Refining a minibinder against a carboxymuconolactone decarboxylase family protein

The end of a helix poses a mixed chemical problem for a binder. Nonpolar side chains sit beside charged groups and exposed backbone, and any polar group that loses contact with water needs a new partner. The site considered here, on a carboxymuconolactone decarboxylase family protein from the Bacteroidota/Chlorobiota group, includes such a helix end and the loop that follows it.

Target sequence: MKSRMNINEAEPRIYKAMLIADKQIKEFDINAMLKELIKIRVSQINGCGYCIDYHSNDALALGESTQRLLALSAWWETPFYSDGERAALKLAEEVTRIYGHGVSDETYEQALKHFGKQGLAQIIFIAITTNSWNRIAIPVHMVAGVD

Starting minibinder, 94 residues: SWRSARNRRLMRELAELTKQFQAAFRAGDKRRQAEVIDETVAVFERMGLDEPEERYEAFLPIAEELILSRKEAISFMIGVNRRAREVAEEEARR

Every structure and every effect on binding described here is computed rather than measured. Each variant is made from, and compared with, the current lead, which is the best design so far and initially the starting design.

Variant 1. The edit I78V shortens Ile78 in binder helix 4, which rests against target Leu60 and Ala61. If this edit goes ahead, the current lead is predicted to remain the better binder. The variant has no reliably modelled position on the target. Losing a methyl group may loosen the nonpolar fit in this setting, and the edit is dropped.

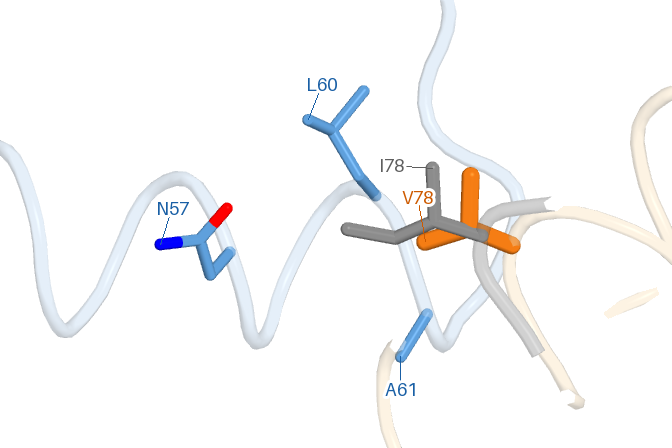
Binder edit I78V, with the old side chain in gray, the new one in orange, and target Asn57, Leu60 and Ala61 in blue. In every panel, a dashed line is a polar contact in that particular model; the text follows the consensus of the predictions, so the two can differ.

Variant 2. Here V36I and E51D accompany I78V. Binder Val36 in helix 2 and Glu51 in a loop make no lasting target contact, while Ile78 meets target Leu60 and Ala61. The set is predicted to be roughly affinity-neutral and is not kept. Val78 now holds the same partners, and binder Glu53 gains a hydrogen bond to target Asn31. Valine can therefore fit, although the contacts do not show how the other edits compensate.

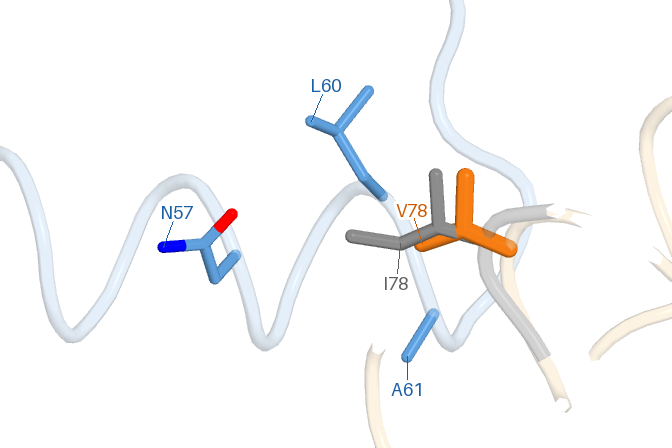
The I78V edit of this variant, beside target Asn57, Leu60 and Ala61.

Variant 3. K71T replaces Lys71 in binder helix 4, which lies against target Val146. The computed call is weaker binding than the current lead, which stays. No dependable binding arrangement emerges. Threonine is short and branches close to the backbone, so it may both lack lysine's reach and suit the helix less well.

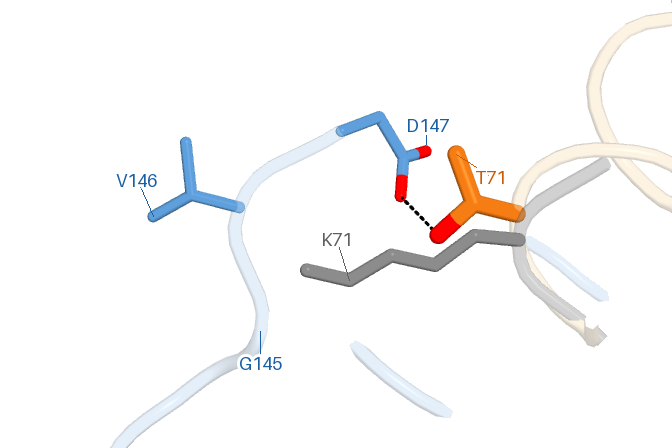
K71T near target Gly145, Val146 and Asp147.

Variant 4. Y56H and N81Q come together. Tyr56 in binder helix 3 touches target Ala61 and Leu62, while Asn81 in helix 4 hydrogen-bonds to the backbone of target Ala61 and touches Gly63. With these edits, the current lead is predicted to be outperformed by a wide margin, and both are carried forward. His56 and Gln81 make the same contacts as their predecessors. A smaller ring or a longer amide may improve the geometry, but neither edit can be credited alone.

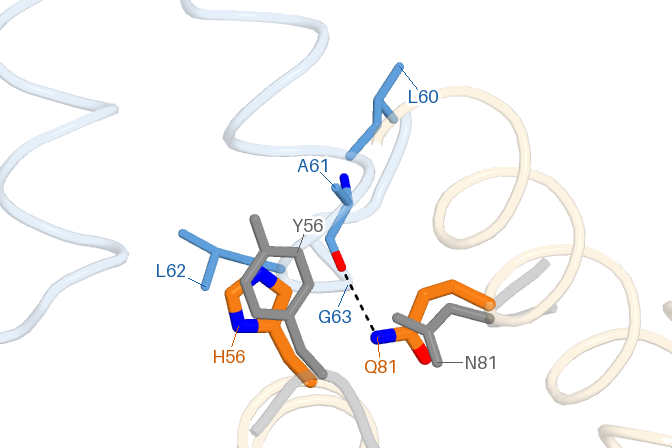
N81Q and Y56H around target Leu60, Ala61, Leu62 and Gly63.

Variant 5. R70M, K71M and I74K all alter binder helix 4. Arg70 leans on target Tyr54, hydrogen-bonds to its backbone and forms a salt bridge with Asp58. Binder Lys71 and Ile74 touch target Asp147 and Asn57, respectively. The prediction marks the set as strongly affinity-reducing, and it is discarded. The binder cannot be placed with confidence. Methionine cannot reproduce arginine's polar bonds, a plausible cause, though the other edits may contribute.

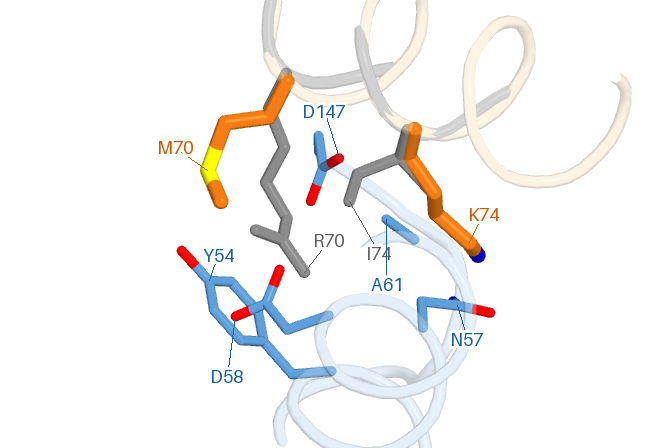
R70M and I74K overlaid on the earlier design's pose, with target Tyr54, Asn57, Asp58, Ala61 and Asp147.

Variant 6. P52G removes the ring of Pro52 in binder helix 3, which sits against target Gly63. Modelled binding improves, and this variant becomes the current lead. Gly52 only grazes target Leu62 and Gly63, but its neighbour Glu53 gains hydrogen bonds to target Asn31 and the Met33 backbone, plus a backbone-to-backbone bond with Leu62. Exchanging rigid proline for flexible glycine probably lets that neighbour settle against the target.

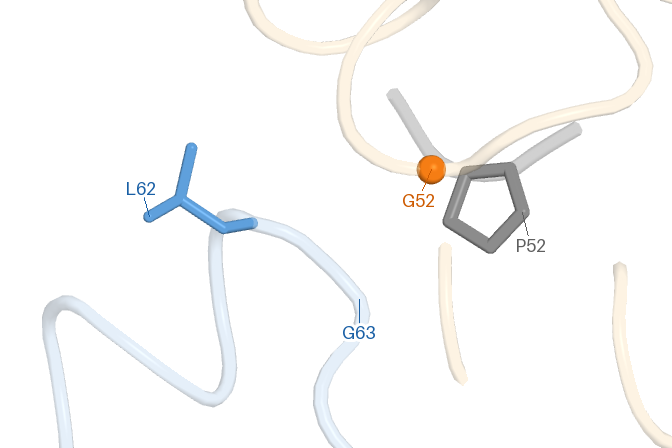
P52G beside target Leu62 and Gly63.

Variant 7. R85S shortens Arg85 in binder helix 4, which hydrogen-bonds to the backbone of target Gly63 and contacts Ser65. If the edit is made, the current lead is expected to be much the better binder, so arginine stays. The modelled complex becomes uncertain. Serine can donate a hydrogen bond, but it is probably too short to reach the target loop.

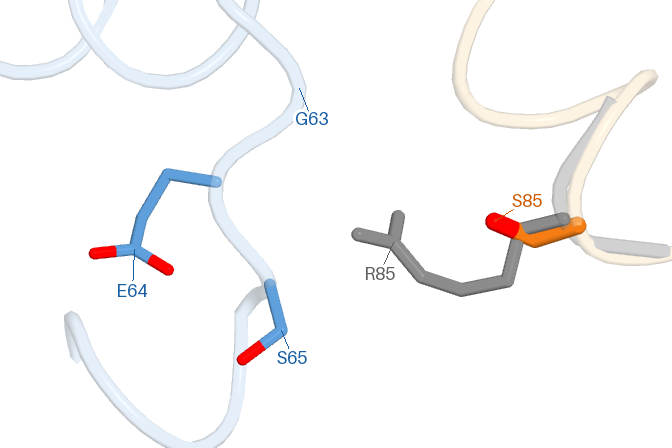
R85S superimposed on the earlier design's pose, near target Gly63, Glu64 and Ser65.

Variant 8. E53M is paired with I74E. Binder Glu53 hydrogen-bonds to target Asn31 and the backbones of Met33 and Leu62, and binder Ile74 rests on target Asn57. The pair is computed to reduce affinity sharply and is set aside. No trustworthy placement results. Methionine lacks glutamate's carboxylate, while Glu74 would bring negative charge near target Asp58, so either edit could be responsible.

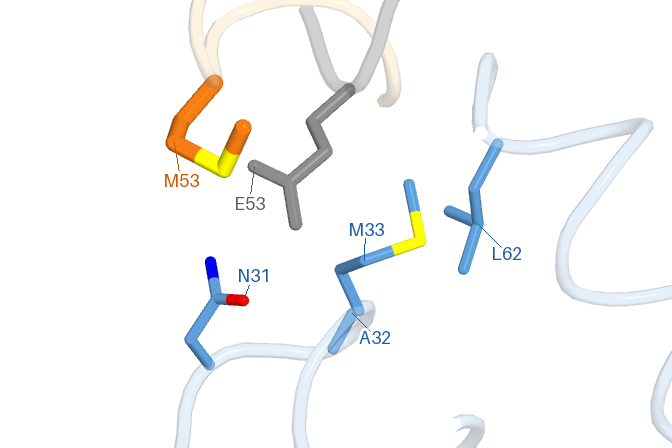
E53M laid over the earlier design's pose, with target Asn31, Ala32, Met33 and Leu62.

Variant 9. A73S adds a hydroxyl to Ala73 in binder helix 4, a residue with no persistent target contact. The predicted call is greatly weakened binding, and the current lead stands. The variant finds no convincing position, and no direct contact explains why. Serine favors helices less than alanine does and might disturb the binder's own packing.

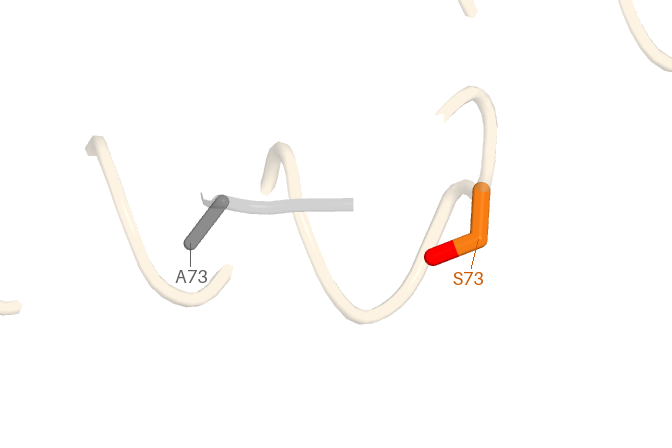
A73S overlaid on the earlier design's pose, with no target residue near enough to draw.

Variant 10. R85M again edits binder Arg85, the partner of the target's Gly63 backbone and Ser65. Should it go ahead, the current lead is predicted to bind far better than the variant, so it is not adopted. The bound arrangement is again unresolved. Methionine retains much of arginine's length, which suggests, together with the serine result, that this position needs both reach and a hydrogen-bond donor.

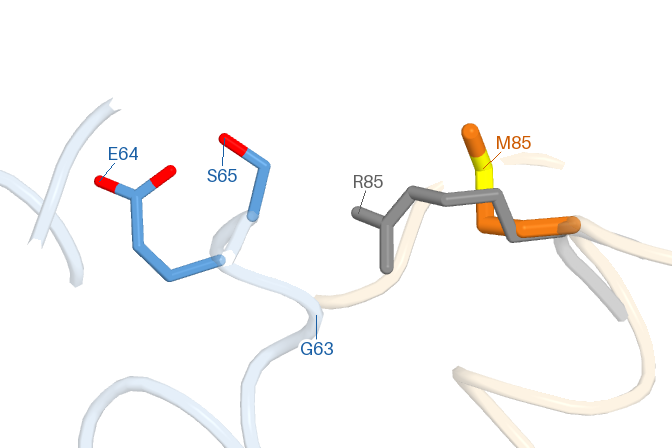
R85M placed on the earlier design's pose, beside target Gly63, Glu64 and Ser65.

Variant 11. I74F, Q81D and R85F run along binder helix 4. Ile74 touches target Asn57, Gln81 bonds to the target's Ala61 backbone and touches Leu62 and Gly63, and Arg85 engages target Gly63 and Ser65. The combination is modelled as severely affinity-reducing and is left behind. It yields no reliable complex. Neither aspartate nor phenylalanine can normally donate a side-chain hydrogen bond to a backbone carbonyl, and the ring at 74 may add crowding, but these effects cannot be separated.

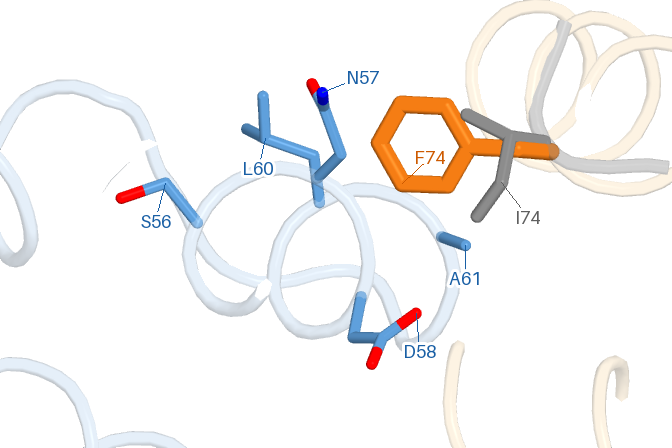
I74F superimposed on the earlier design's pose, among target Ser56, Asn57, Asp58, Leu60 and Ala61.

Variant 12. I78Y puts an aromatic ring in place of binder Ile78, which covers target Leu60 and Ala61. Computed binding weakens, so the current lead is retained. Tyr78 keeps Leu60 but loses Ala61, and binder Arg85 loses its contact with target Ser65. The ring is probably too bulky to sit as closely as isoleucine.

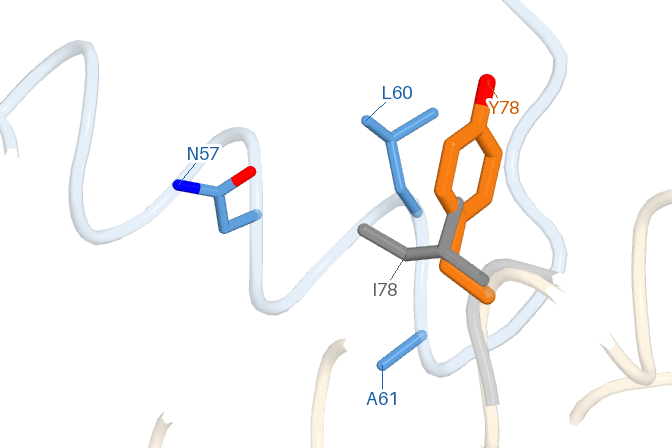
I78Y next to target Asn57, Leu60 and Ala61.

Variant 13. The edits are E51D, L60E and I74N. Binder Glu51 and the binder's own Leu60, in helix 3, have no regular target partner, while Ile74 meets target Asn57. With all three in place, the variant is expected to outperform the current lead as a binder, and it takes over. Asn74 hydrogen-bonds to target Asp58, whereas Asp51 and Glu60 make no lasting contact. Binder Glu53 loses its bond to target Met33, and Arg85 its contact with target Ser65. The new hydrogen bond is a tempting explanation, but this variant does not isolate it.

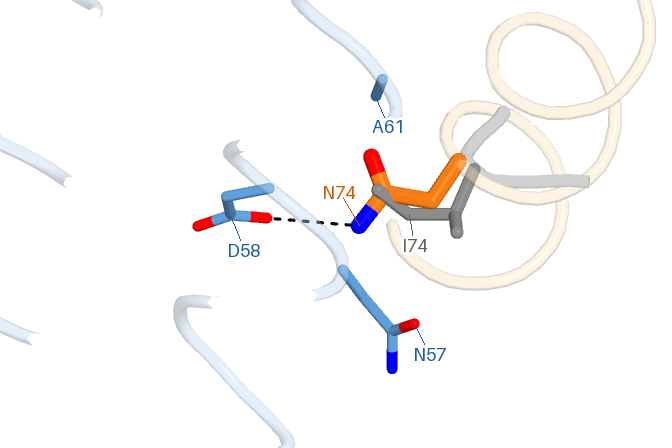
I74N with target Asn57, Asp58 and Ala61.

Variant 14. I78L is combined with R85I. Binder Ile78 now lies against target Asn57, Leu60 and Ala61, and Arg85 bonds to the target's Gly63 backbone. A large drop in affinity is predicted, and neither edit is kept. Leu78 touches only target Leu60, and Ile85 has no stable partner. Binder Glu53 and Gln81 gain bonds to the backbones of target Met33 and Leu62, respectively, but these apparently cannot offset the lost packing and arginine bond.

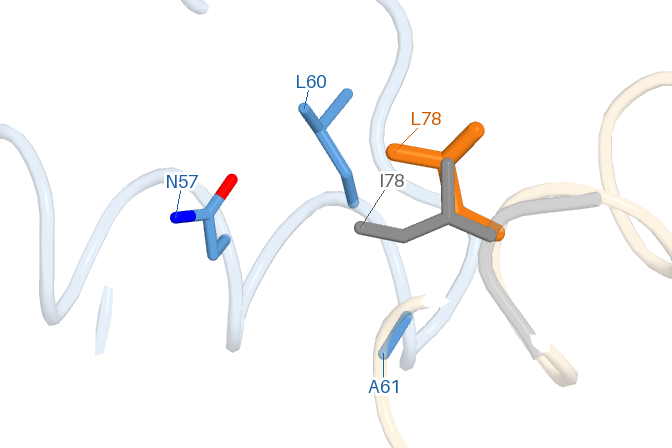
I78L beside target Asn57, Leu60 and Ala61.

Variant 15. H56Y and N74F change binder His56, which touches target Ala61 and Leu62, and Asn74, which bonds to target Asp58. The modelled call is far weaker binding, leaving the current lead in place. Tyr56 keeps the same partners, Phe74 spreads over target Asn57, Asp58 and Ala61, and binder Glu60 gains a salt bridge with target Lys26. Added contact need not help: phenylalanine may shield Asp58 from water without offering a hydrogen bond, and tyrosine may undo part of the gain in variant 4.

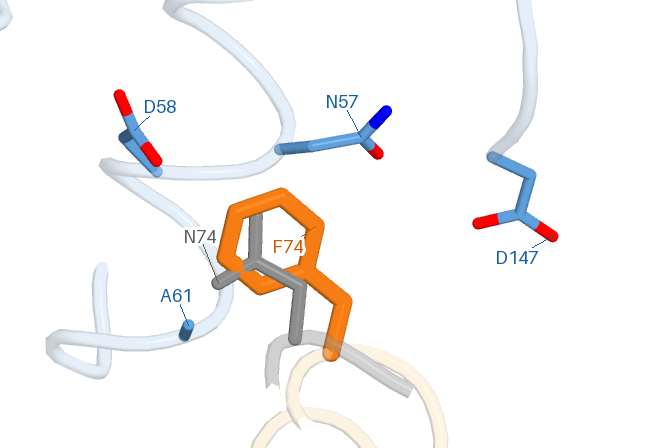
N74F near target Asn57, Asp58, Ala61 and Asp147.

Variant 16. N74I alone restores isoleucine in place of binder Asn74, the hydrogen-bond partner of target Asp58. If it goes ahead, the current lead is predicted to be roughly matched as a binder, so Asn74 stays. Ile74 rests on target Asn57 again, and binder Gln81 gains packing against target Ala61. The hydrogen bond thus seems replaceable, which suggests that the gain in variant 13 owes something to E51D, L60E or both, for reasons the contacts do not reveal.

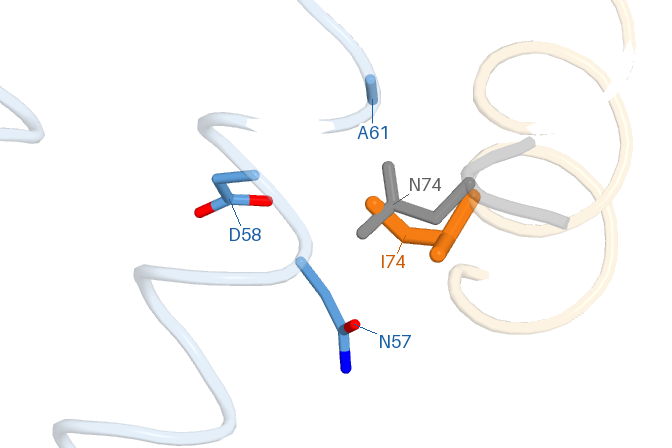
N74I with target Asn57, Asp58 and Ala61.

The best design overall is variant 13, which carries E51D, P52G, Y56H, L60E, I74N and N81Q. Its interface is modelled with confidence, and it is predicted to bind far better than the starting design.

Final sequence: SWRSARNRRLMRELAELTKQFQAAFRAGDKRRQAEVIDETVAVFERMGLDDGEERHEAFEPIAEELILSRKEANSFMIGVQRRAREVAEEEARR

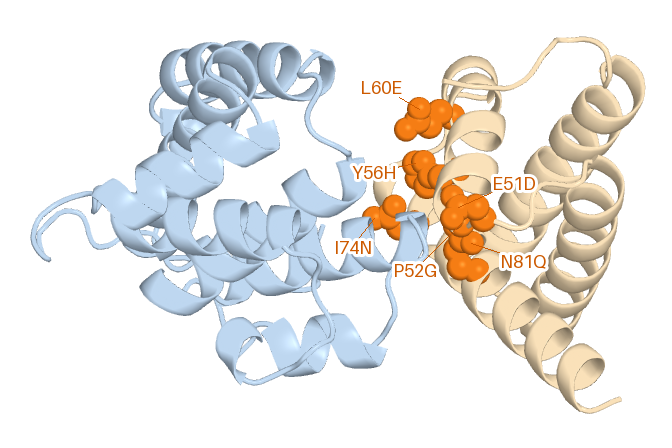
The whole final complex, with the target in pale blue, the binder in pale orange, and side chains that differ from the start as orange spheres.

The predictions favor a binder that surrounds the target's small nonpolar patch at Leu60, Ala61 and Leu62 with hydrogen bonds, many of them to backbone. On binder helix 4, this calls for long donors: Arg70 for target Tyr54 and Asp58, Gln81 for target Ala61, and Arg85 for target Gly63. The evidence is clearest for Arg85, the only one of these edited alone. Between them, binder Met77 and Ile78 supply the packing, with isoleucine the most dependable choice tried at 78, while position 74 accepts asparagine or isoleucine.

On binder helix 3, the predictions favor glycine at 52, next to a Glu53 that reaches target Asn31 and Leu62. His56 is favored in company with Gln81, and Asp51 and Glu60 as a pair. They disfavor shortening Arg85 or making it nonpolar, tyrosine at 78, threonine at 71 and serine at 73, even though that last position has no steady contact with the target. Charged or aromatic residues at 74 also merit caution, although they appear only alongside other edits.